Researcher: The target is ribosome hibernation promoting factor from Myxococcota: MEVSFTFRQVEPSEGVKNYAREKIAKLQKYLRAPLTADVILSVERHLQTVEVMVHGDGHRFAGTHQSEDMYASIDLVIDKIDRQIRDDKDASADRRKHSGGISQMSGKTEK

The starting design is an antibody Fv: VH: EVTLKESGPALVKPTQTLTLTCTFSGFSLSEPGMGVGWIRQPPGKALEWLANIFSDDRKYYNPSLKNRLTISKDTSKNQVVLTMTNMDPVDTATYYCARIDKLLLGVWGQGTMVTVSS VL: DIQMTQSPSSLSASVGDRVTITCLASEDISENLAWYQQKPGKAPKLLIYAADNLESGVPSRFSGSGSGTDYTLTISSLQPEDFATYYCQQFGETPWTFGGGTKVEIK

Structure prediction before any mutation:
């Protein structure tokens, strides 16, 4: 797992980096290959924005969240990405099930 | 299991100061990003946010009540205290405390009814 | 301050109905929106957080959507236990503010 950090208009913090790494590491359970992630953290006035791009298993997952608390923004953006990965897994399972067992009534699909 | 409970007087006279205590268990205000918020609800009316306190001692107040509210914590006792001065009959409400996590009010106390009357 | 305008203020519905409740913020709240259910004499219960995330233990018939200033709570098939008052709440900035509530009643 490789995670890169970009801090814009905010001082880098090892506490914030470590918190984000721990939360992102929990996404690895959904992916076979080691994931990579790019994290952009920024502050404007009172809003603390976290943007995360995760690459794993040939797919890209992305999210952004902003709030008055950096730790909350990290938690909430990772929850968004967690859901994207789970939804992608469900869609992939459905495609395999439909491809492998297409009934005479279903016909063929190309998606 | 996370629980919170409000305590304080059920009846307060106009102009008196209300002191409410939130006693909680299942989390600590030593954890980053944790907090406690206070919310009230007049009978039959909508919810109104009052104040927040976070683990790092950041405090936020509803500006319509800012000069009347003081919030504090005692991390070792798992308590948060809200003080509201100059009580008036319009302040009659159920008062709730709730845990703040991810800026969310995810777990609420049962509430305590405070009546302000002569 | 961010004002939350919730509509309708009340509605009557039957079991099995699809129910939609809307919440408009006076400013962009960046999906910092939560939905609560409150039954008479009880504390509010968190249903949806960050606009579209289901809280643990909440039935999948509840869903949230929206962005910017416009947000929606949907109950896809109303159940007897869903008759309650629903509140939206923004946490994008202090003061945190609630909508006026939507009372969902038996038709």
């Amino acid at each position: 797992m490789e995670v890169s950090f970009t801090f814009r208009q905010v001082e880098p913090s090892e506490g914030v980096k470590n918190y984000a790494r721990e939360k992102i590491a929990k996404l690895q359970k959904y992916l076979r290959a080691p994931l990579t992630a790019d994290v952009i953290l920024s502050v404007e006035r009172h809003l603390q924005t976290v943007e995360v791009m995760v690459h794993g298993d040939g797919h890209r997952f992305a999210g952004t969240h902003q709030s008055e608390d950096m730790y909350a923004s990290i938690d909430l953006v990772i929850d968004k990405i967690d859901r994207q990965i789970r939804d992608d897994k469900d869609a992939s399972a459905d495609r395999r099930k439909h491809s492998g067992g297409i009934s005479q009534m279903s016909g063929k699909t190309e998606k | 299991e996370v629980t919170l409970k409000e305590s304080g007087p059920a009846l307060v006279k106009p102009t008196q100061t209300l002191t409410l205590t939130c006693t909680f268990s299942g989390f600590s205000l030593s954890e980053p990003g944790m907090g406690v918020g206070w919310i009230r609800q007049p009978p039959g009316k909508a919810l109104e946010w009052l104040a927040n306190i976070f683990s790092d001692d950041r405090k936020y107040y509803n500006p319509s009540l800012k000069n009347r509210l003081t919030i504090s914590k005692d991390t070792s006792k798992n308590q948060v205290v809200l003080t509201m001065t100059n009580m008036d009959p319009v302040d009659t409400a159920t008062y709730y405390c709730a845990r703040i996590d991810k800026l969310l009010l995810g777990v609420w106390g049962q509430g305590t009814m405070v009546t302000v009357s002569s | 301050d961010i004002q939350m305008t919730q509509s309708p203020s009340s509605l009557s519905a039957s079991v099995g109905d699809r129910v939609t409740i809307t919440c408009l913020a006076s400013e962009d709240i960046s999906e910092n929106l939560a939905w609560y259910q409150q039954k008479p004499g009880k504390a509010p219960k968190l249903l949806i957080y960050a606009a579209d995330n289901l809280e643990s233990g909440v039935p999948s018939r509840f869903s949230g959507s929206g962005s910017g200033t416009d947000y929606t709570l949907t109950i896809s098939s109303l159940q007897p236990e869903d008759f309650a008052t629903y509140y939206c709440q923004q946490f994008g900035e202090t003061p945190w503010t609630f909508g006026g509530g939507t009372k969902v009643e038996i038709k």

How does it sit?

Modeller: Every structure and outcome here is computed rather than measured, with effects judged by comparing predicted interfaces. HC and LC mark the antibody's heavy and light chains, each numbered sequentially; unmarked residues are the target's.

The Fv covers a helical face and neighbouring strands. Salt bridges join HC Arg58 to Asp69, HC Lys102 to Asp79, LC Glu31 to Lys80 and LC Asp52 to Arg83.

Researcher: What does LC p.Tyr49Arg + LC p.Asn53Glu do?

Modeller: Framework residue LC Tyr49 rests on Leu76 and hydrogen-bonds to Asp79, while LC Asn53 grazes Asp79 and Arg83. The variant ranks far lower than the start, with no reliable pose. Losing the tyrosine's packing may contribute.

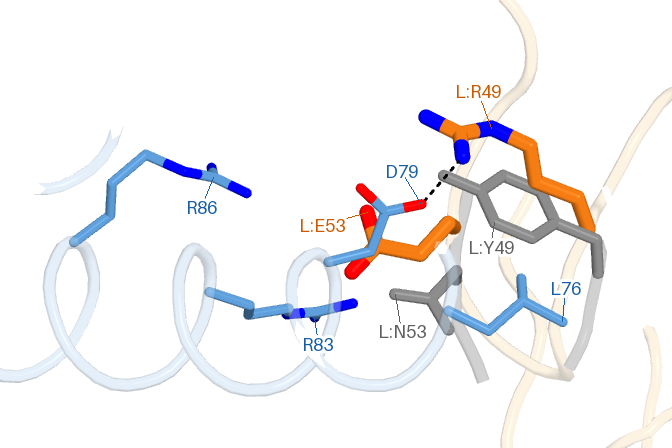
LC p.Tyr49Arg + LC p.Asn53Glu, with old side chains gray, new ones orange, and target Leu76, Asp79 and Arg83 blue. Throughout, dashed lines are the polar contacts of just the one model drawn; some don't hold up in repeat predictions, and the text doesn't count them.

Researcher: And HC p.Lys102Tyr + LC p.Gly92Tyr?

Modeller: In CDR-H3, HC Lys102 lies along Asp75 and Leu76 and pairs with Asp79; LC Gly92 skims Leu47 and Glu68. Predicted affinity is far lower. No convincing complex forms, perhaps because tyrosine cannot replace the salt bridge.

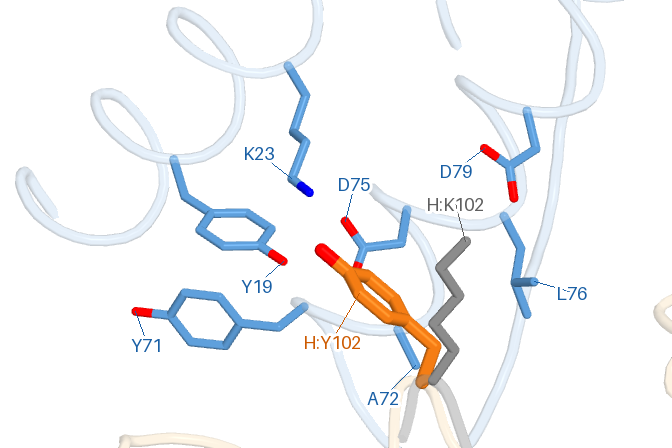
HC p.Lys102Tyr laid onto the earlier pose, near Asp75, Leu76 and Asp79.

Researcher: What about LC p.Asn32Leu + LC p.Gly92His?

Modeller: LC Asn32, in CDR-L1, hydrogen-bonds to His65 and the Gln66 backbone; the glycine makes little contact. This pair ranks far lower. Its placement is uncertain, and leucine's inability to make those bonds is a plausible cause.

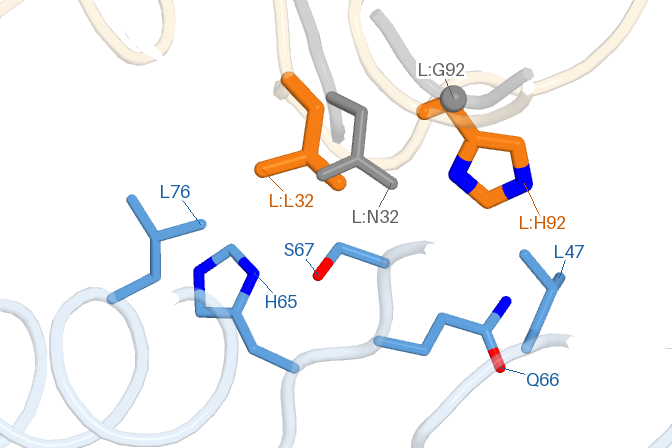
LC p.Asn32Leu + LC p.Gly92His near Leu47, His65 and Gln66.

Researcher: HC p.Met34Ile + LC p.Glu93Lys?

Modeller: HC Met34 has no lasting target contact, and LC Glu93, in CDR-L3, brushes Glu68. The variant ranks far higher and becomes the best design so far. Neither new residue adds contacts, but HC Pro32 gains packing on Tyr71 while LC Phe91 loses it on Leu76. Reversing the charge near Glu68 may relieve repulsion, though neither substitution can be credited separately.

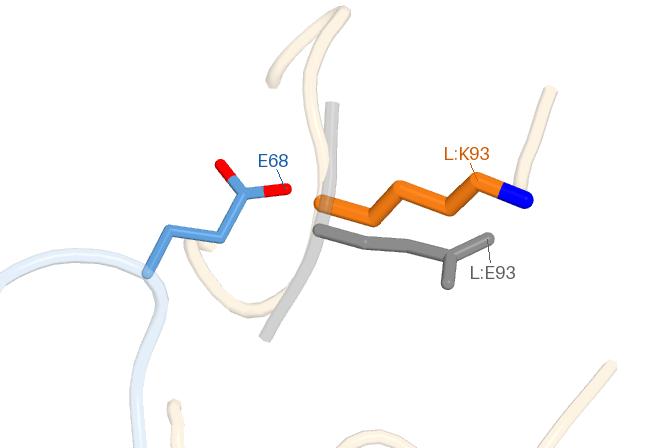
LC p.Glu93Lys near Glu68.

Researcher: With both carried forward, what does LC p.Ser30Leu do?

Modeller: LC Ser30, in CDR-L1, sits against Gln66. Predicted affinity is lower. Leucine reaches Leu47 as well as Gln66, so the contacts don't explain the drop.

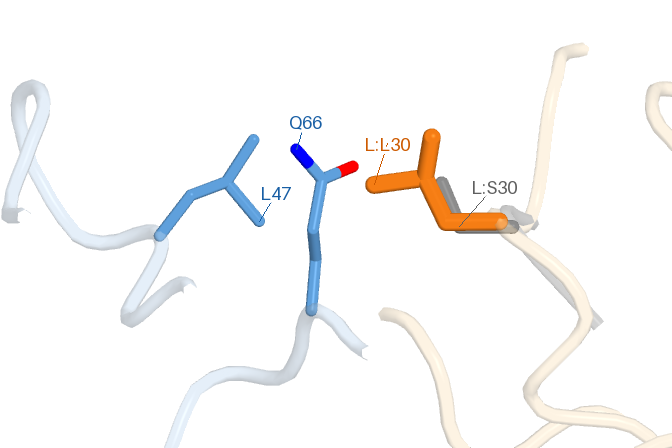
LC p.Ser30Leu beside Leu47 and Gln66.

Researcher: And HC p.Pro32Val + LC p.Ser30Glu?

Modeller: HC Pro32, in CDR-H1, nestles against Tyr19 and Tyr71; the serine touches Gln66. This ranks lower. Valine keeps only Tyr71. Glutamate reaches Leu47 and hydrogen-bonds to Gln66, but LC Glu31 loses its bridge to Lys80. The losses may outweigh the gains.

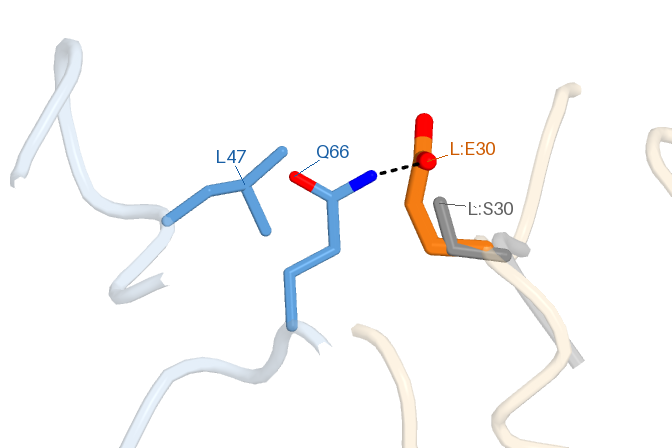
LC p.Ser30Glu beside Leu47 and Gln66.

Researcher: How about LC p.Ser30Lys + LC p.Gly92Ile?

Modeller: The serine meets Gln66, and the glycine skims His46 and Glu68. The ranking is essentially unchanged, so neither substitution is kept. Both new side chains reach Leu47 and LC Phe91 regains Leu76, apparently without net benefit.

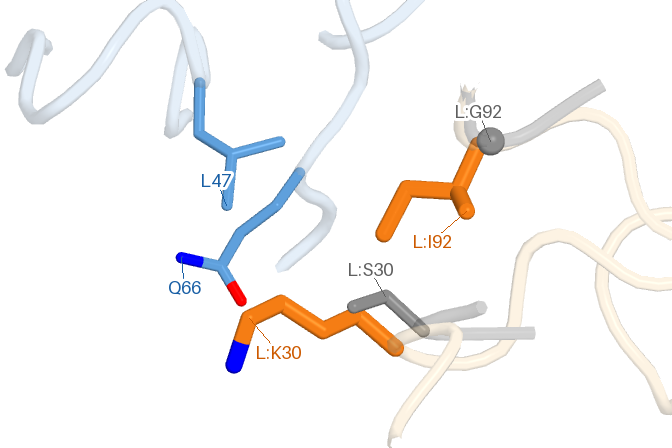
LC p.Ser30Lys + LC p.Gly92Ile beside Leu47 and Gln66.

Researcher: LC p.Asn32Lys alone?

Modeller: That replaces the asparagine bonded to His65 and Gln66. Predicted affinity is far lower, and no dependable pose emerges. Together with the leucine variant, this suggests the site needs a short, polar amide.

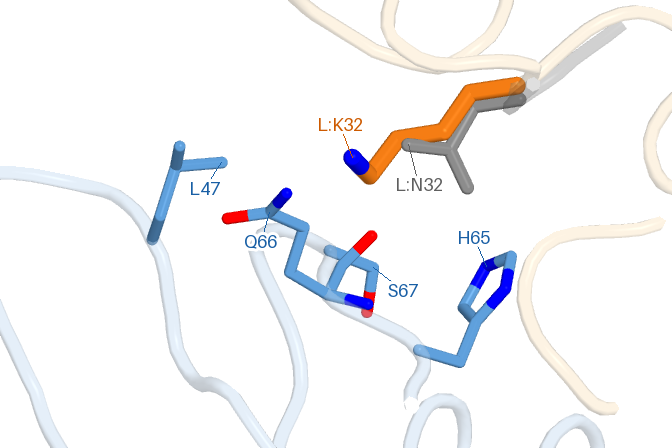
LC p.Asn32Lys laid onto the earlier pose, near His65 and Gln66.

Researcher: What happens with LC p.Ser30Trp + LC p.Ala50Phe?

Modeller: The serine rests on Gln66, while LC Ala50, in CDR-L2, lightly meets His65 and Leu76. The variant ranks far lower and cannot be placed reliably. Either large ring might crowd the interface.

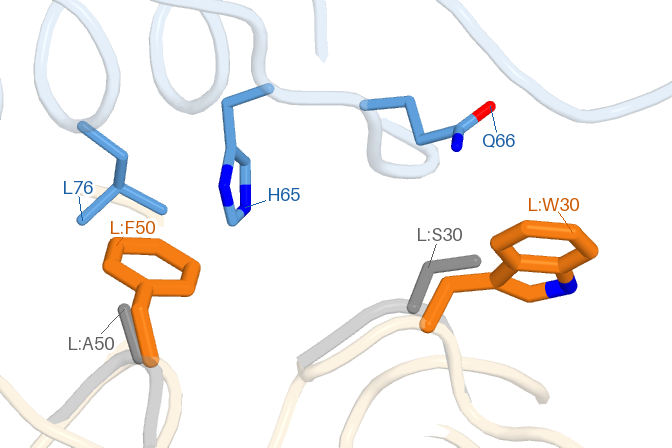
LC p.Ser30Trp + LC p.Ala50Phe laid onto the earlier pose, near His65, Gln66 and Leu76.

Researcher: And LC p.Thr94Tyr?

Modeller: LC Thr94, in CDR-L3, just reaches Glu68. Tyrosine ranks lower. Its contact is equally faint, leaving the cause unclear.

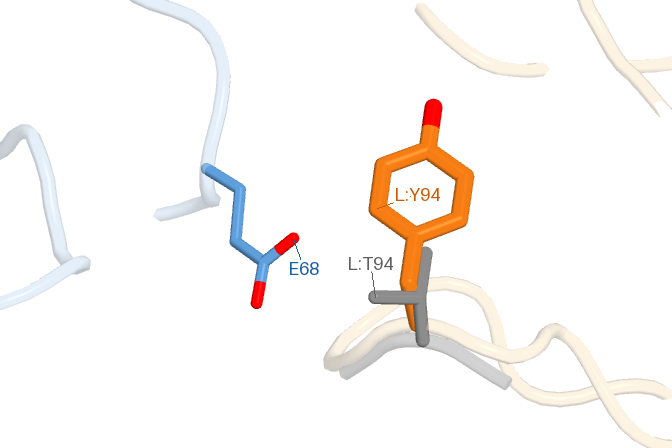
LC p.Thr94Tyr near Glu68.

Researcher: HC p.Tyr60Arg + LC p.Ser30Leu?

Modeller: HC Tyr60, in CDR-H2, has no persistent target contact; the serine touches Gln66. Predicted affinity is higher, making this the best design so far. Leucine covers Leu47 and Gln66, and LC Thr94 gains a hydrogen bond to Glu68. Since leucine alone ranks lower, the arginine appears to make the difference. It has no steady contact either, but its charge may suit the acidic Glu68–Asp69 loop from a distance.

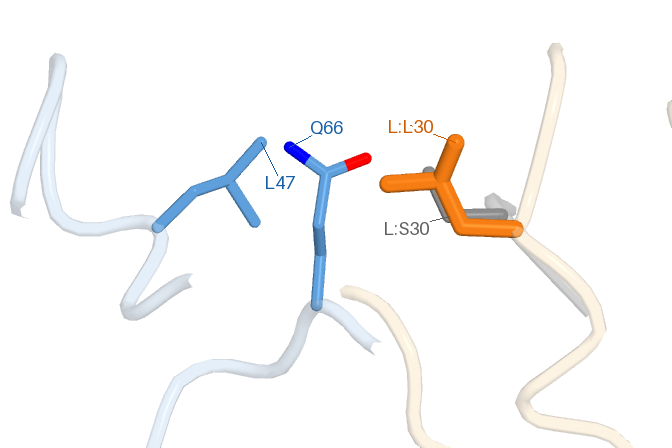
LC p.Ser30Leu with Leu47 and Gln66.

Researcher: From that design, what about HC p.Gly33Leu + HC p.Arg58Lys?

Modeller: HC Gly33 grazes Asp69 and Tyr71, and HC Arg58 pairs with Asp69. This ranks far lower. Leucine lies against Tyr19 and Tyr71, but lysine loses the salt bridge and LC Thr94 its bond to Glu68. Positive charge may be insufficient without arginine's reach.

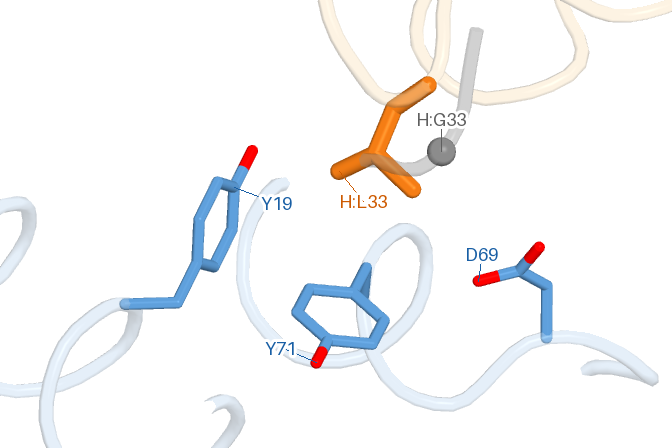
HC p.Gly33Leu near Tyr19, Asp69 and Tyr71.

Researcher: And HC p.Gly33Leu + HC p.Leu103Tyr?

Modeller: The glycine borders Asp69 and Tyr71; HC Leu103, in CDR-H3, fits against Asp69 and Ala72. Predicted affinity is far lower. There is no trustworthy pose, possibly because both substitutions add bulk around Asp69.

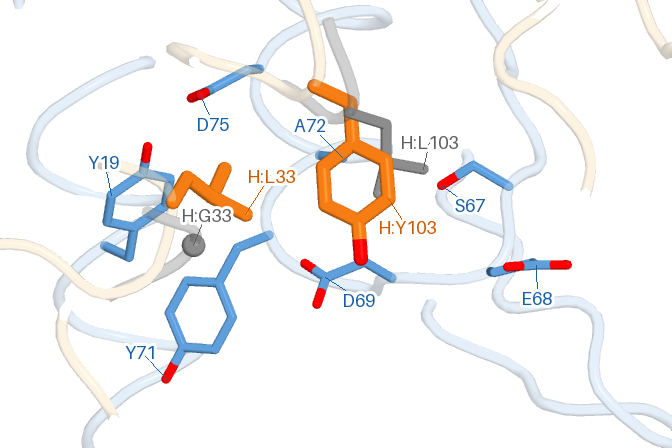
HC p.Gly33Leu + HC p.Leu103Tyr near Asp69, Tyr71 and Ala72.

Researcher: How does HC p.Leu103Asn + LC p.Leu30Ile fare?

Modeller: HC Leu103 contacts Asp69 and Ala72, and LC Leu30 contacts Leu47 and Gln66. The pair ranks far lower. Both replacements keep those neighbours, but LC Glu31 loses its bridge to Lys80. That loss, or a polar amide against nonpolar Ala72, could be responsible.

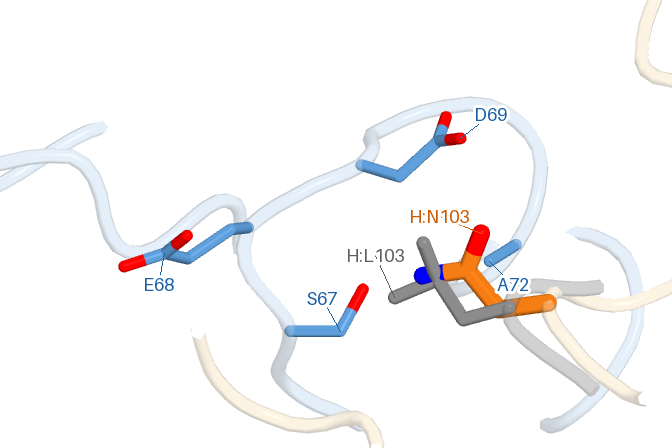
HC p.Leu103Asn beside Asp69 and Ala72.

Researcher: HC p.Lys102Phe + LC p.Gly92Phe?

Modeller: The lysine bridges to Asp79, and the glycine brushes Glu68. Predicted affinity is far lower, with no settled pose. As with the tyrosines, the missing charge or the added bulk may be the cause.

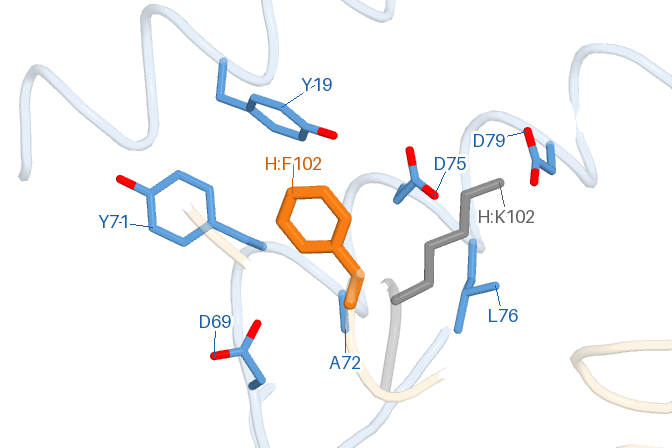
HC p.Lys102Phe near Asp75, Leu76 and Asp79.

Researcher: What about HC p.Asp101Glu?

Modeller: HC Asp101, in CDR-H3, sits close to Asp75, another negative charge. Glutamate ranks higher, giving the best design so far. It makes no steady target contact, so its longer side chain probably lets the charge move away from Asp75.

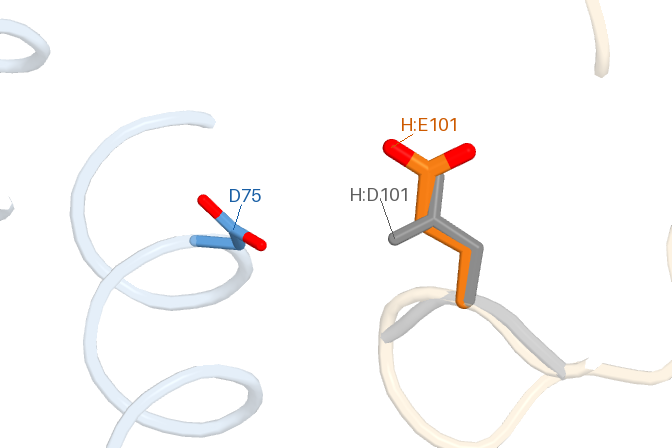
HC p.Asp101Glu with Asp75.

Researcher: Keeping that, what does HC p.Leu103Lys + LC p.Gly92Arg do?

Modeller: The leucine rests on Asp69 and Ala72; the glycine skims Glu68. The variant ranks far lower. Lysine keeps the leucine's neighbours, and arginine only grazes Leu47 and Glu68. LC Phe91 regains Leu76, but HC Pro32 loses Tyr19 and LC Thr94 its hydrogen bonds to Glu68. Long, charged side chains may disturb the fit despite the acids nearby.

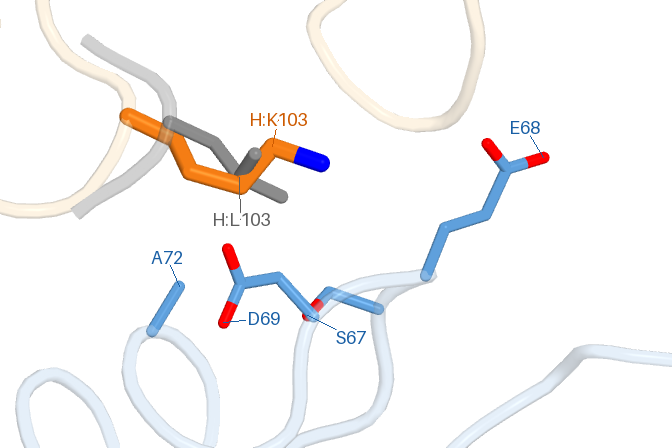
HC p.Leu103Lys beside Glu68, Asp69 and Ala72.

Researcher: Which design is best overall?

Modeller: The one carrying HC p.Met34Ile + HC p.Tyr60Arg + HC p.Asp101Glu + LC p.Ser30Leu + LC p.Glu93Lys: VH: EVTLKESGPALVKPTQTLTLTCTFSGFSLSEPGIGVGWIRQPPGKALEWLANIFSDDRKRYNPSLKNRLTISKDTSKNQVVLTMTNMDPVDTATYYCARIEKLLLGVWGQGTMVTVSS VL: DIQMTQSPSSLSASVGDRVTITCLASEDILENLAWYQQKPGKAPKLLIYAADNLESGVPSRFSGSGSGTDYTLTISSLQPEDFATYYCQQFGKTPWTFGGGTKVEIK

It ranks far higher than the start, and its interface is predicted with moderate confidence.

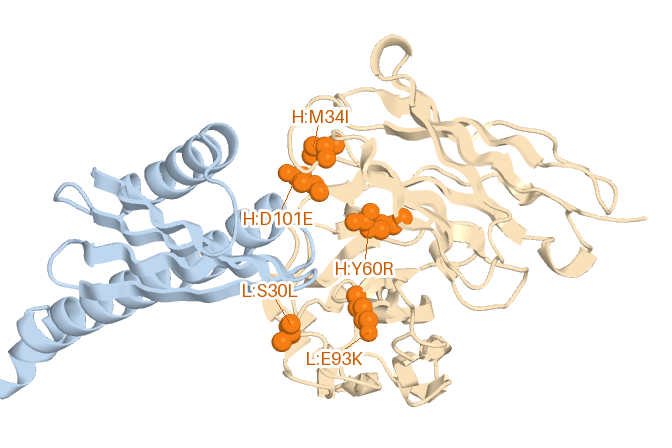
The final complex, with the target pale blue, the binder pale orange and the changed side chains as orange spheres.

Researcher: What does this target want from a binder?

Modeller: The predictions favor keeping the salt bridges: HC Arg58 to Asp69, HC Lys102 to Asp79, LC Glu31 to Lys80 and LC Asp52 to Arg83. They also favor hydrogen bonds from LC Asn32 to His65 and Gln66, LC Tyr49 to Asp79, LC Asn53 to Arg83 and LC Thr94 to Glu68. Packing comes from HC Pro32 on Tyr19 and Tyr71, HC Leu103 on Asp69 and Ala72, and LC Tyr49 on Leu76. LC Leu30 covers Leu47 and Gln66 but is no improvement alone.

Around that core, they seem to favor positive charge at LC position 93 and HC position 60, and keeping binder acids clear of Asp75. They disfavor replacing LC Asn32 or putting tyrosine at LC position 94. Replacing HC Lys102 or HC Leu103, or enlarging HC Gly33 or LC Ala50, also looks best avoided, though that evidence comes only from paired substitutions.